# Substitutions in an antibody Fv against a bacterial nucleotidyltransferase domain

The surface covered by the binder, an antibody Fv, comprised a helix near the target's N-terminus, the end of a later helix and neighbouring loops, with a mixture of acidic, histidine and hydrophobic side chains. The target was a bacterial polymerase beta nucleotidyltransferase domain-containing protein. All structures and outcomes described here were predicted computationally, and none was measured.

Target sequence: MDFPHKAAVIQTILDAAPGIKKIFLFGSRARGDNKNPHADIDIGIIGSRKADFSVLAKIADALDCLDTLYSIDVSDFTERNDAFSQQAFSEMVVLYEKK

Starting design: VH: QVQLQESGPGLVKPSETLSLTCTVSGGSISHFSWSWIRQPPGKGLEWIGYIDFGGDAYYNPSLRSRVTISVDTSKNQFSLKLSSVTAADTAVYYCARLLLRITAKREDRNIWGQGTMVTVSS VL: DIQMTQSPSSLSASVGDRVTITCQASQDISSYLNWYQQKPGKAPKLLIYDASKLLTGVPSRFSGSGSGTDFTFTISSLQPEDIATYYCQQNYDYPLTFGLGTKVDIK

Co-folded model of the target and the binder:
């Protein structure tokens, strides 16, 4: 599913954090039920290991430089299987997957 | 500090292509989006479009069929081409880092070039 | 496209007068509205963002208000250096669009 600046968003995340295996969209944008260009983009990442605070902060800082109408919220789903993660996985749209 | 400077021919013949370049100095073109705006003499401002550093461009529908915006990160430049020009395309052309989302944290990122007059005349 | 209807197109006022300019959007744009000042021969300068938030360094005599479709820009006490054309601009959605401008003069 496309959203404005998708390629630049993916590139920004990959440049900020090595070891990313998967980047995906979840939430209302993944379900296709929001029309507000300023609605948040909910992004999940999966990496080779769980992201610590410094990695998430680096991603957030890099995305803050990217100028988009929407705000971007990035969450780490590495090795998660709780109920929230299962909901996100059930609706996810894969944006990037390392081959 | 970041500065933007437009360059290109000030006179373009009807039916030809208007071509302008914006050179970014004092900062990197990477990680930002870059706009072209024009203002016909004595008239208001018209947003032409913009390009992100990943190469995705968005154009005003009124000009979309005639406009191309490009970025060259190696030269720290972005450019405007407007084809099939007429006298109606006579304007001051500005390049800008025109923020799409402004916050208190990002106030200082809204930067305009000085503008360059382009006249379309035979 | 979101049309921005700005009024008046021009006005003249005395130094010290309160000046009011209005801008109406063709659809609800929440508070995603900016105000620019443009002096002759110069690029526009951003004064106000998010309808009401003053950029750092902009004199406090400038203010903005409104949300949805109706917005107001005010100069509380007009000064000689405020002679300019003022534009509203929405950044709610593409394409970004401007009002036609209000030319402010001193009589």
């Amino acid at each position: 599913m496309d959203f404005p600046h998708k390629a630049a968003v993916i590139q920004t995340i990959l440049d900020a954090a090595p070891g990313i295996k998967k980047i995906f969209l979840f939430g209302s944008r993944a379900r296709g039920d929001n029309k507000n260009p300023h609605a948040d983009i909910d992004i999940g990442i999966i990496g080779s290991r769980k992201a610590d605070f410094s990695v998430l902060a680096k991603i957030a800082d890099a995305l803050d430089c990217l100028d988009t109408l929407y705000s971007i919220d990035v969450s780490d789903f590495t090795e998660r299987n709780d109920a929230f993660s299962q909901q996100a996985f059930s609706e996810m749209v894969v944006l990037y997957e390392k081959k | 500090q970041v500065q933007l400077q437009e360059s290109g021919p000030g006179l373009v013949k009807p039916s030809e292509t208007l071509s302008l370049t914006c050179t970014v100095s004092g900062g990197s073109i990477s990680h930002f989006s870059w706009s072209w705006i024009r203002q016909p003499p004595g008239k208001g401002l018209e947003w032409i479009g913009y390009i992100d550093f990943g190469g995705d461009a968005y154009y005003n529908p009124s000009l979309r069929s005639r406009v191309t915006i490009s970025v060259d990160t190696s030269k720290n430049q972005f450019s405007l081409k407007l084809s099939s020009v007429t006298a109606a395309d006579t304007a001051v052309y500005y390049c800008a880092r025109l923020l799409l989302r402004i916050t208190a944290k990002r106030e200082d990122r809204n930067i305009w070039g000085q503008g360059t007059m382009v006249t379309v005349s035979s | 496209d979101i049309q921005m209807t700005q009024s008046p197109s021009s006005l003249s006022a005395s130094v010290g007068d309160r000046v009011t300019i209005t801008c109406q959007a063709s659809q609800d744009i929440s508070s995603y509205l900016n105000w620019y000042q443009q002096k002759p021969g110069k690029a526009p300068k951003l004064l106000i963002y998010d309808a009401s938030k003053l950029l750092t360094g902009v004199p406090s005599r400038f203010s903005g208000s409104g949300s949805g479709t109706d917005f107001t820009f005010t100069i509380s006490s007009l000064q000689p250096e405020d002679i300019a054309t003022y534009y509203c601009q929405q950044n709610y959605d593409y394409p970004l669009t401007f009002g036609l401008g209000t030319k402010v003069d001193i009589k």

Binder residues carry the prefix H: (heavy chain) or L: (light chain), and unprefixed residues belong to the target. Numbering is sequential along each chain rather than following an antibody scheme. At each step, a script made substitutions in the parent sequence, the best design so far, and the variant was ranked against that parent.

## 1. H:F32Y + H:F53I

H:Phe32 in CDR-H1 grazed Cys65, and H:Phe53 in CDR-H2 lay against the helical residues Ala8 and Leu66. The variant ranked worse and was discarded. It could not be placed reliably on the target, and the effects of the added hydroxyl and the lost ring could not be separated.

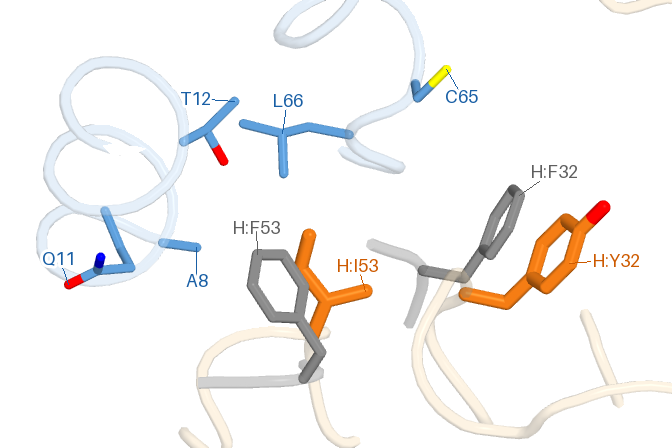
H:F32Y + H:F53I near Ala8, Cys65 and Leu66, with old side chains in gray, new ones in orange and target residues in blue. Throughout, dashed lines are the polar contacts of just the one model drawn; the description keeps to bonds found in a majority of the models.

## 2. H:D52P + H:D56E

In CDR-H2, H:Asp52 hydrogen-bonded to His5, while H:Asp56 lightly touched His5 and Ala7. This pair ranked worse and was dropped. No dependable pose emerged. Proline cannot form the aspartate's hydrogen bond, although the longer glutamate may also have contributed.

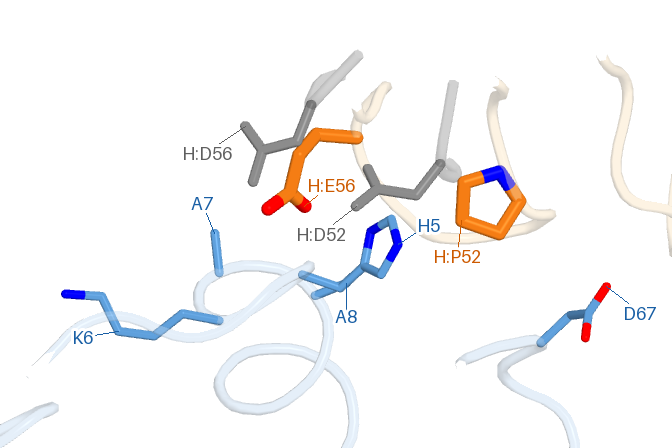
H:D52P + H:D56E with His5, Lys6, Ala7 and Ala8.

## 3. L:Y32F + L:N91L

L:Tyr32 in CDR-L1 rested against the loop residue His38, to which the backbone of L:Asn91 in CDR-L3 hydrogen-bonded. The variant ranked better and became the parent sequence. L:Phe32 kept the packing, whereas L:Leu91 only brushed His38 and Leu69. His5 lost its hydrogen bond with H:Tyr50 and its packing with H:Tyr58. These contacts did not explain the gain, and neither substitution could be credited alone.

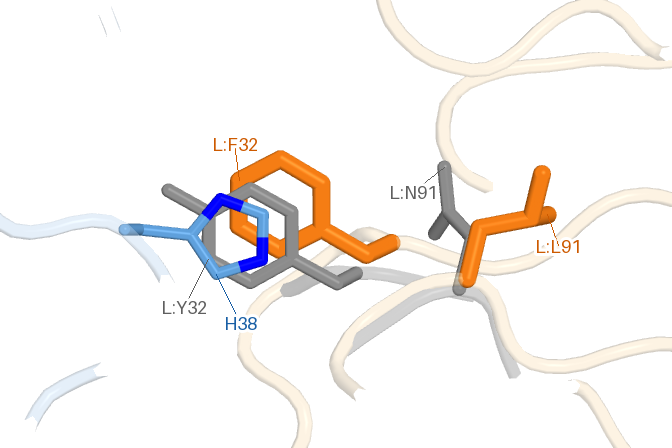
L:Y32F + L:N91L beside His38.

## 4. H:Y50R + H:D56N

Both CDR-H2 residues packed against His5, and H:Asp56 also hydrogen-bonded to the backbone of Lys6 and Ala7. The combination ranked far worse and was not kept. Its placement was uncertain. Adding a positive charge while removing a negative one may have suited this site poorly, since the start of a helix generally favors acidic partners.

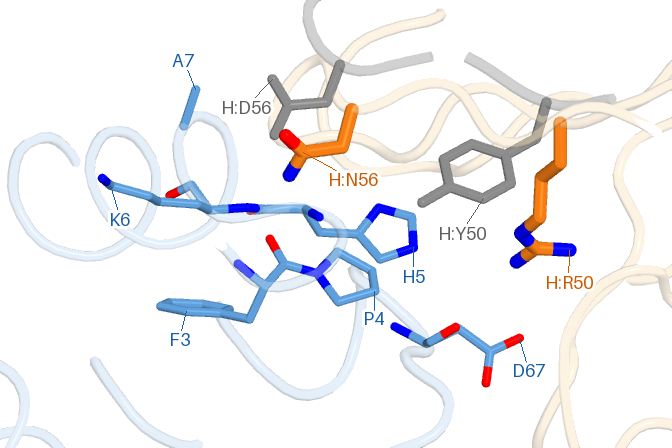
H:Y50R + H:D56N laid onto the earlier design's pose, near His5, Lys6 and Ala7.

## 5. H:F53M

The ring of H:Phe53 contacted Ala8, Gln11 and Leu66, spanning both helices. Methionine ranked far worse, leaving the parent sequence in place. Although no reliable complex was obtained, this result and the isoleucine variant of step 1 suggested that the site preferred a flat ring to an aliphatic chain.

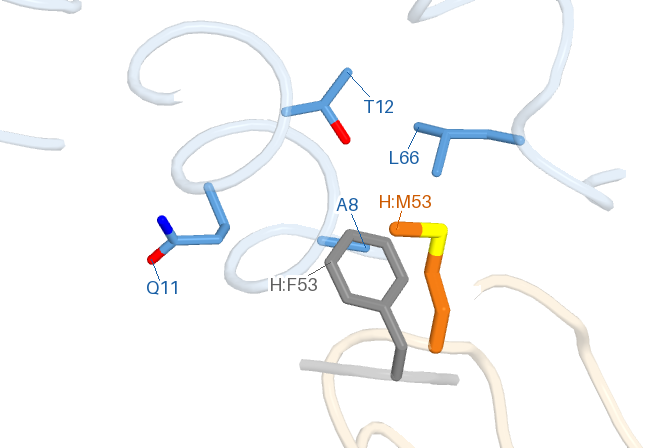
H:F53M among Ala8, Gln11, Thr12 and Leu66.

## 6. H:D52E

H:Asp52 hydrogen-bonded to His5 and sat against His5 and Ala8. With glutamate the design ranked far worse and was set aside. The pose was unresolved, but because charge was conserved, the extra length was the likely problem.

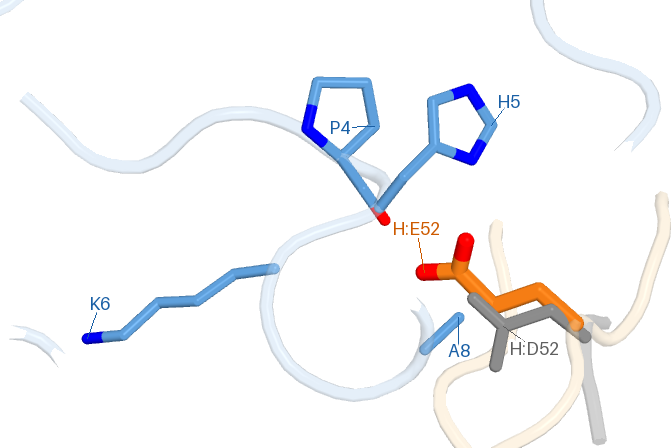
H:D52E with Pro4, His5, Lys6 and Ala8.

## 7. H:L100F

H:Leu100 in CDR-H3 packed against the loop residue Asp67 and hydrogen-bonded to it through the binder backbone. The substitution ranked worse, so leucine stayed. Phenylalanine preserved these contacts and also reached Thr68 and Leu69. H:Tyr50 regained its bond to His5, and H:Arg106 replaced H:Arg109 in bonding to the Asp64 backbone. The larger ring may have shifted CDR-H3, but the contacts did not clearly account for the decline.

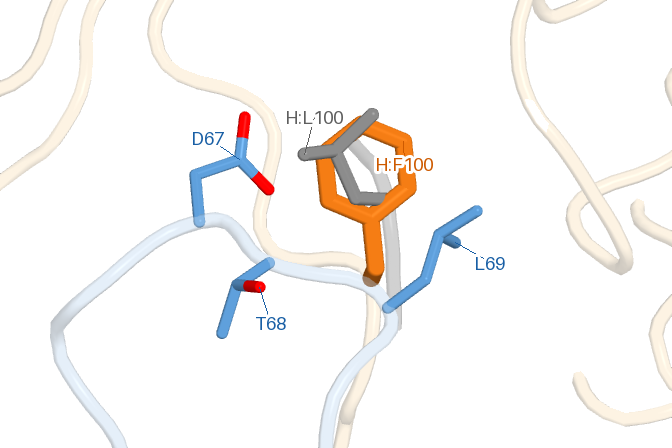
H:L100F against Asp67, Thr68 and Leu69.

## 8. H:R109V

H:Arg109 in CDR-H3 formed a salt bridge with Asp64 and hydrogen-bonded to its backbone. Valine ranked far worse and was rejected. The prediction gave no trustworthy pose; a short, nonpolar side chain presumably could neither reach nor complement this acidic helix end.

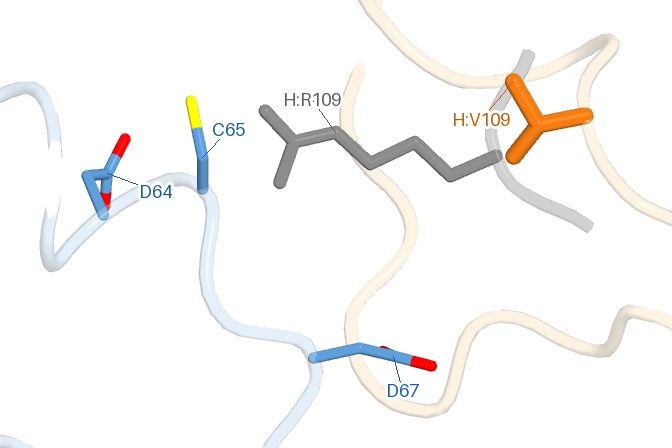
H:R109V near Asp64, Cys65 and Asp67.

## 9. L:Y94N

L:Tyr94 in CDR-L3 leaned on Leu69. The asparagine variant ranked far worse, and tyrosine was retained. New contacts could not be assigned, but a small amide probably covered the hydrophobic leucine less well than a ring.

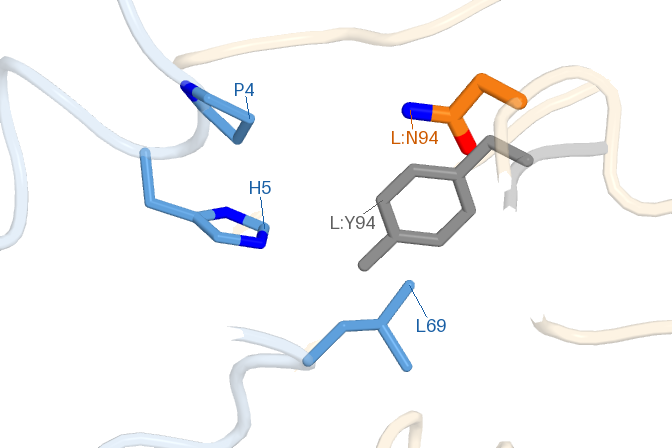
L:Y94N with Pro4, His5 and Leu69.

## 10. H:F32Q

In this parent, H:Phe32 packed against Cys65. Glutamine ranked far worse and was not carried forward. The binder's position was poorly defined. As with tyrosine in step 1, added polarity may have been unfavorable beside the largely nonpolar cysteine.

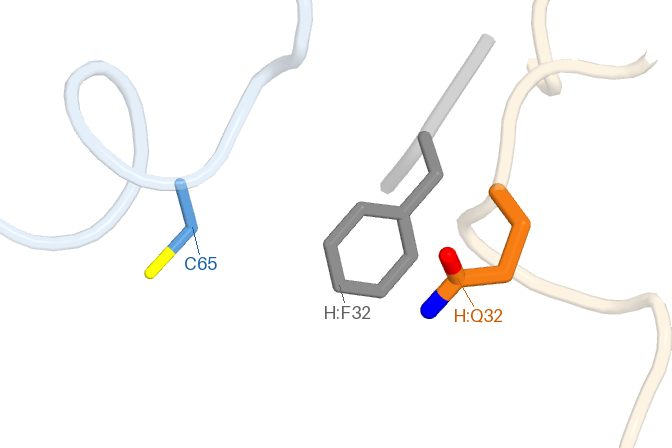
H:F32Q beside Cys65.

## 11. L:F32S

L:Phe32, introduced in step 3, lay against His38. Serine ranked far better, and this variant became the parent sequence. L:Ser32 itself made no persistent target contact. However, L:Asp93 gained a hydrogen bond to His38 and L:Tyr94 bonded to the Leu69 backbone, while packing was lost between L:Tyr92 and His38 and between L:Asp93 and Pro37. Removing the bulky ring probably allowed the neighbouring CDR-L3 to settle more favorably against the target's loops.

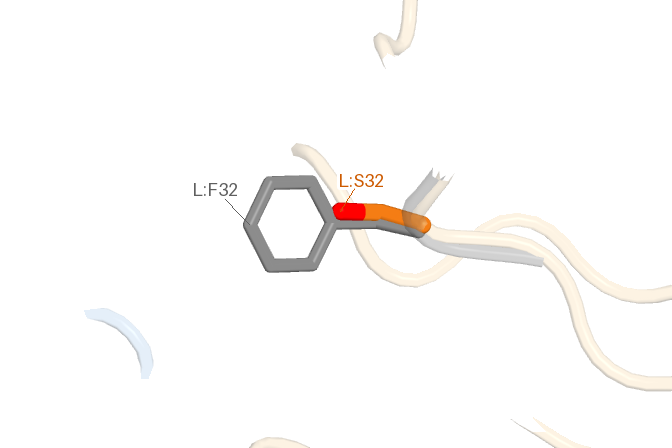
L:F32S, with the old binder laid onto the new pose and no target residue near enough to be drawn.

## 12. H:R101I

H:Arg101 in CDR-H3 hydrogen-bonded to Asp67 through its own backbone, and to the backbone of Thr68 and Leu69 through its side chain. The variant ranked far worse and was discarded. No convincing pose was found, plausibly because an isoleucine side chain offers no donors to the loop's carbonyls.

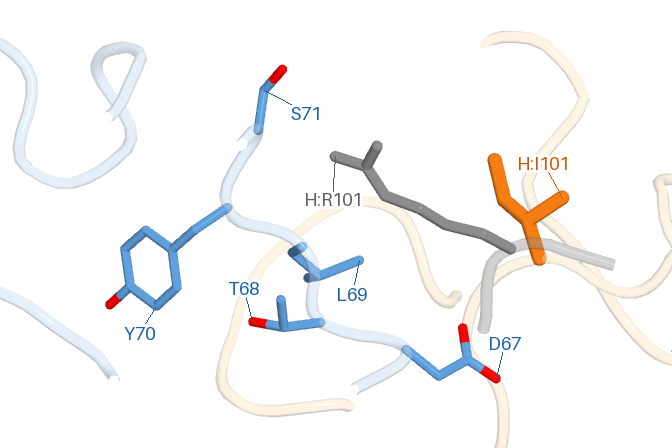
H:R101I laid onto the earlier design's pose, along Asp67 to Ser71.

## 13. H:L99S

H:Leu99 in CDR-H3 made only marginal contact with Asp67. The serine variant ranked better and was adopted as the parent sequence. Its own contact remained marginal, but H:Arg101 gained a hydrogen bond to the Tyr70 backbone and H:Arg109 a salt bridge with Asp67. A backbone hydrogen bond between H:His31 and Leu66 was lost. The benefit seemed indirect, with the smaller residue perhaps letting CDR-H3 position its arginines better.

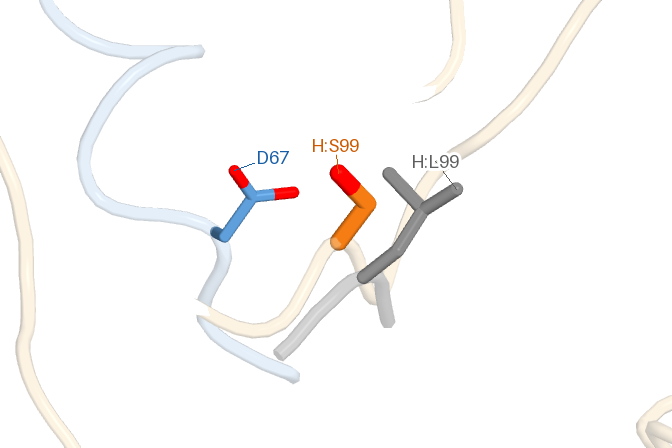
H:L99S near Asp67.

## 14. H:D52N

H:Asp52 still hydrogen-bonded to His5 and fitted against His5 and Ala8. Asparagine ranked far worse, so aspartate remained. The complex could not be modelled with confidence. Because the two residues are similar in size, the carboxylate appeared to matter as well as the length implicated in step 6.

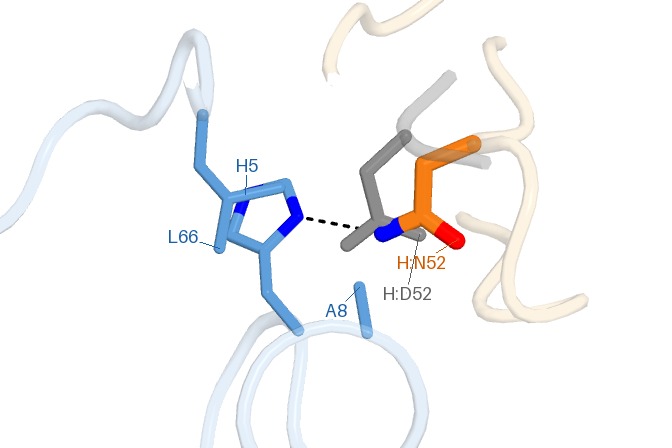
H:D52N with His5, Ala8 and Leu66.

## 15. L:L96F

L:Leu96 in CDR-L3 just reached Leu69. With phenylalanine the design ranked far worse and was dropped. Its contacts were undetermined, though the ring may have crowded a position that usually lies between the heavy and light chains.

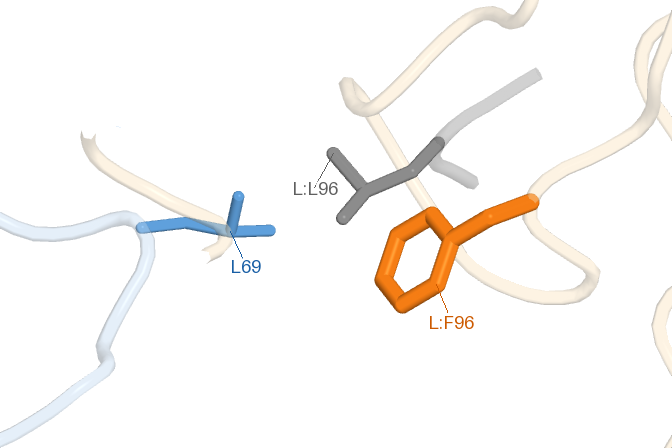
L:L96F beside Leu69.

## 16. H:D52E + L:Y92F

H:Asp52 engaged His5 and Ala8 as before, and L:Tyr92 in CDR-L3 skimmed Leu69. Together the substitutions ranked far worse, and neither was kept. Glutamate reproduced the aspartate's contacts, L:Phe92 met His38 through packing and a backbone hydrogen bond, and H:Arg101 and H:Arg106 gained packing along Asp67 to Leu69. However, H:Tyr50 and H:Asp56 no longer packed against His5, and H:Asp56 lost its bond to the His5 backbone. The longer acid may have displaced these neighbours, consistent with step 6, although L:Y92F was not tested alone.

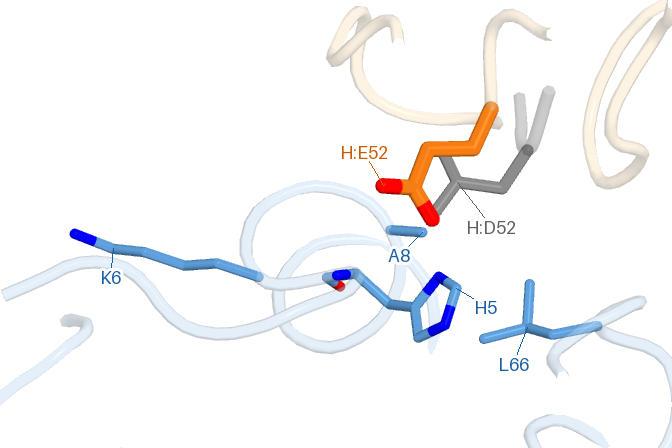
H:D52E with His5, Lys6, Ala8 and Leu66.

## 17. H:D56A

H:Asp56 lay against His5 and hydrogen-bonded to the backbone of His5 and Lys6. Alanine ranked far worse and was rejected. No firm pose resulted. A short carboxylate probably suited the exposed amides at the start of the helix, a reading compatible with the paired glutamate and asparagine variants of steps 2 and 4.

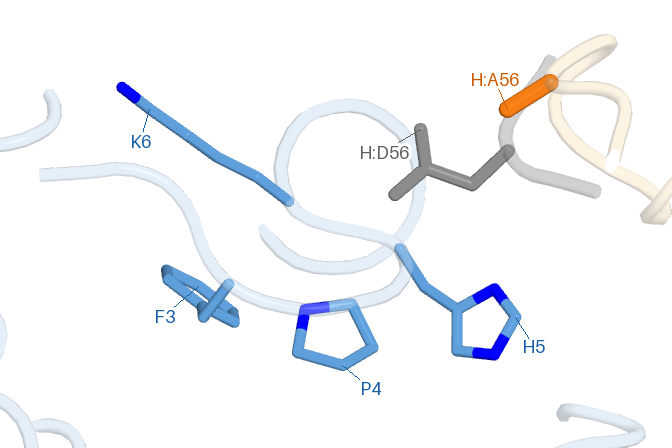
H:D56A with Phe3, Pro4, His5 and Lys6.

## Final design

The best design came from step 13 and differed from the start by H:L99S + L:Y32S + L:N91L. It ranked far better than the starting design, and its interface was predicted with confidence.

Final sequence: VH: QVQLQESGPGLVKPSETLSLTCTVSGGSISHFSWSWIRQPPGKGLEWIGYIDFGGDAYYNPSLRSRVTISVDTSKNQFSLKLSSVTAADTAVYYCARLSLRITAKREDRNIWGQGTMVTVSS VL: DIQMTQSPSSLSASVGDRVTITCQASQDISSSLNWYQQKPGKAPKLLIYDASKLLTGVPSRFSGSGSGTDFTFTISSLQPEDIATYYCQQLYDYPLTFGLGTKVDIK

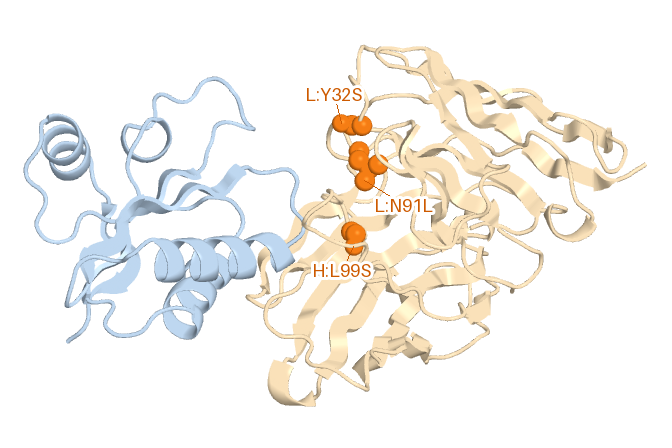
The final complex, with the target in pale blue, the binder in pale orange and side chains that differ from the start as orange spheres.

## What the target wants from a binder

The predictions favored short acids at the start of the N-terminal helix, with H:Asp52 bonding to His5 alongside H:Tyr50, and H:Asp56 to the nearby backbone. They favored aromatic rings on the nonpolar patches: H:Phe53 across Ala8 and Leu66, H:Phe32 on Cys65, and L:Tyr94 on Leu69 and Tyr70. Arginines suited the later helix and its loop, where H:Arg109 paired with Asp64 and Asp67 and H:Arg101 bonded to the backbone. H:Arg106 also paired with Asp64 but was never varied.

Predicted binding improved when serine replaced bulky residues at L:32 and H:99, apparently by helping other residues engage. The predictions argued against lengthening or neutralizing the CDR-H2 aspartates, replacing the three central rings, exchanging H:Arg101 or H:Arg109 for nonpolar residues, and enlarging H:Leu100 or L:Leu96 to phenylalanine. Additional contacts alone did not ensure a better rank.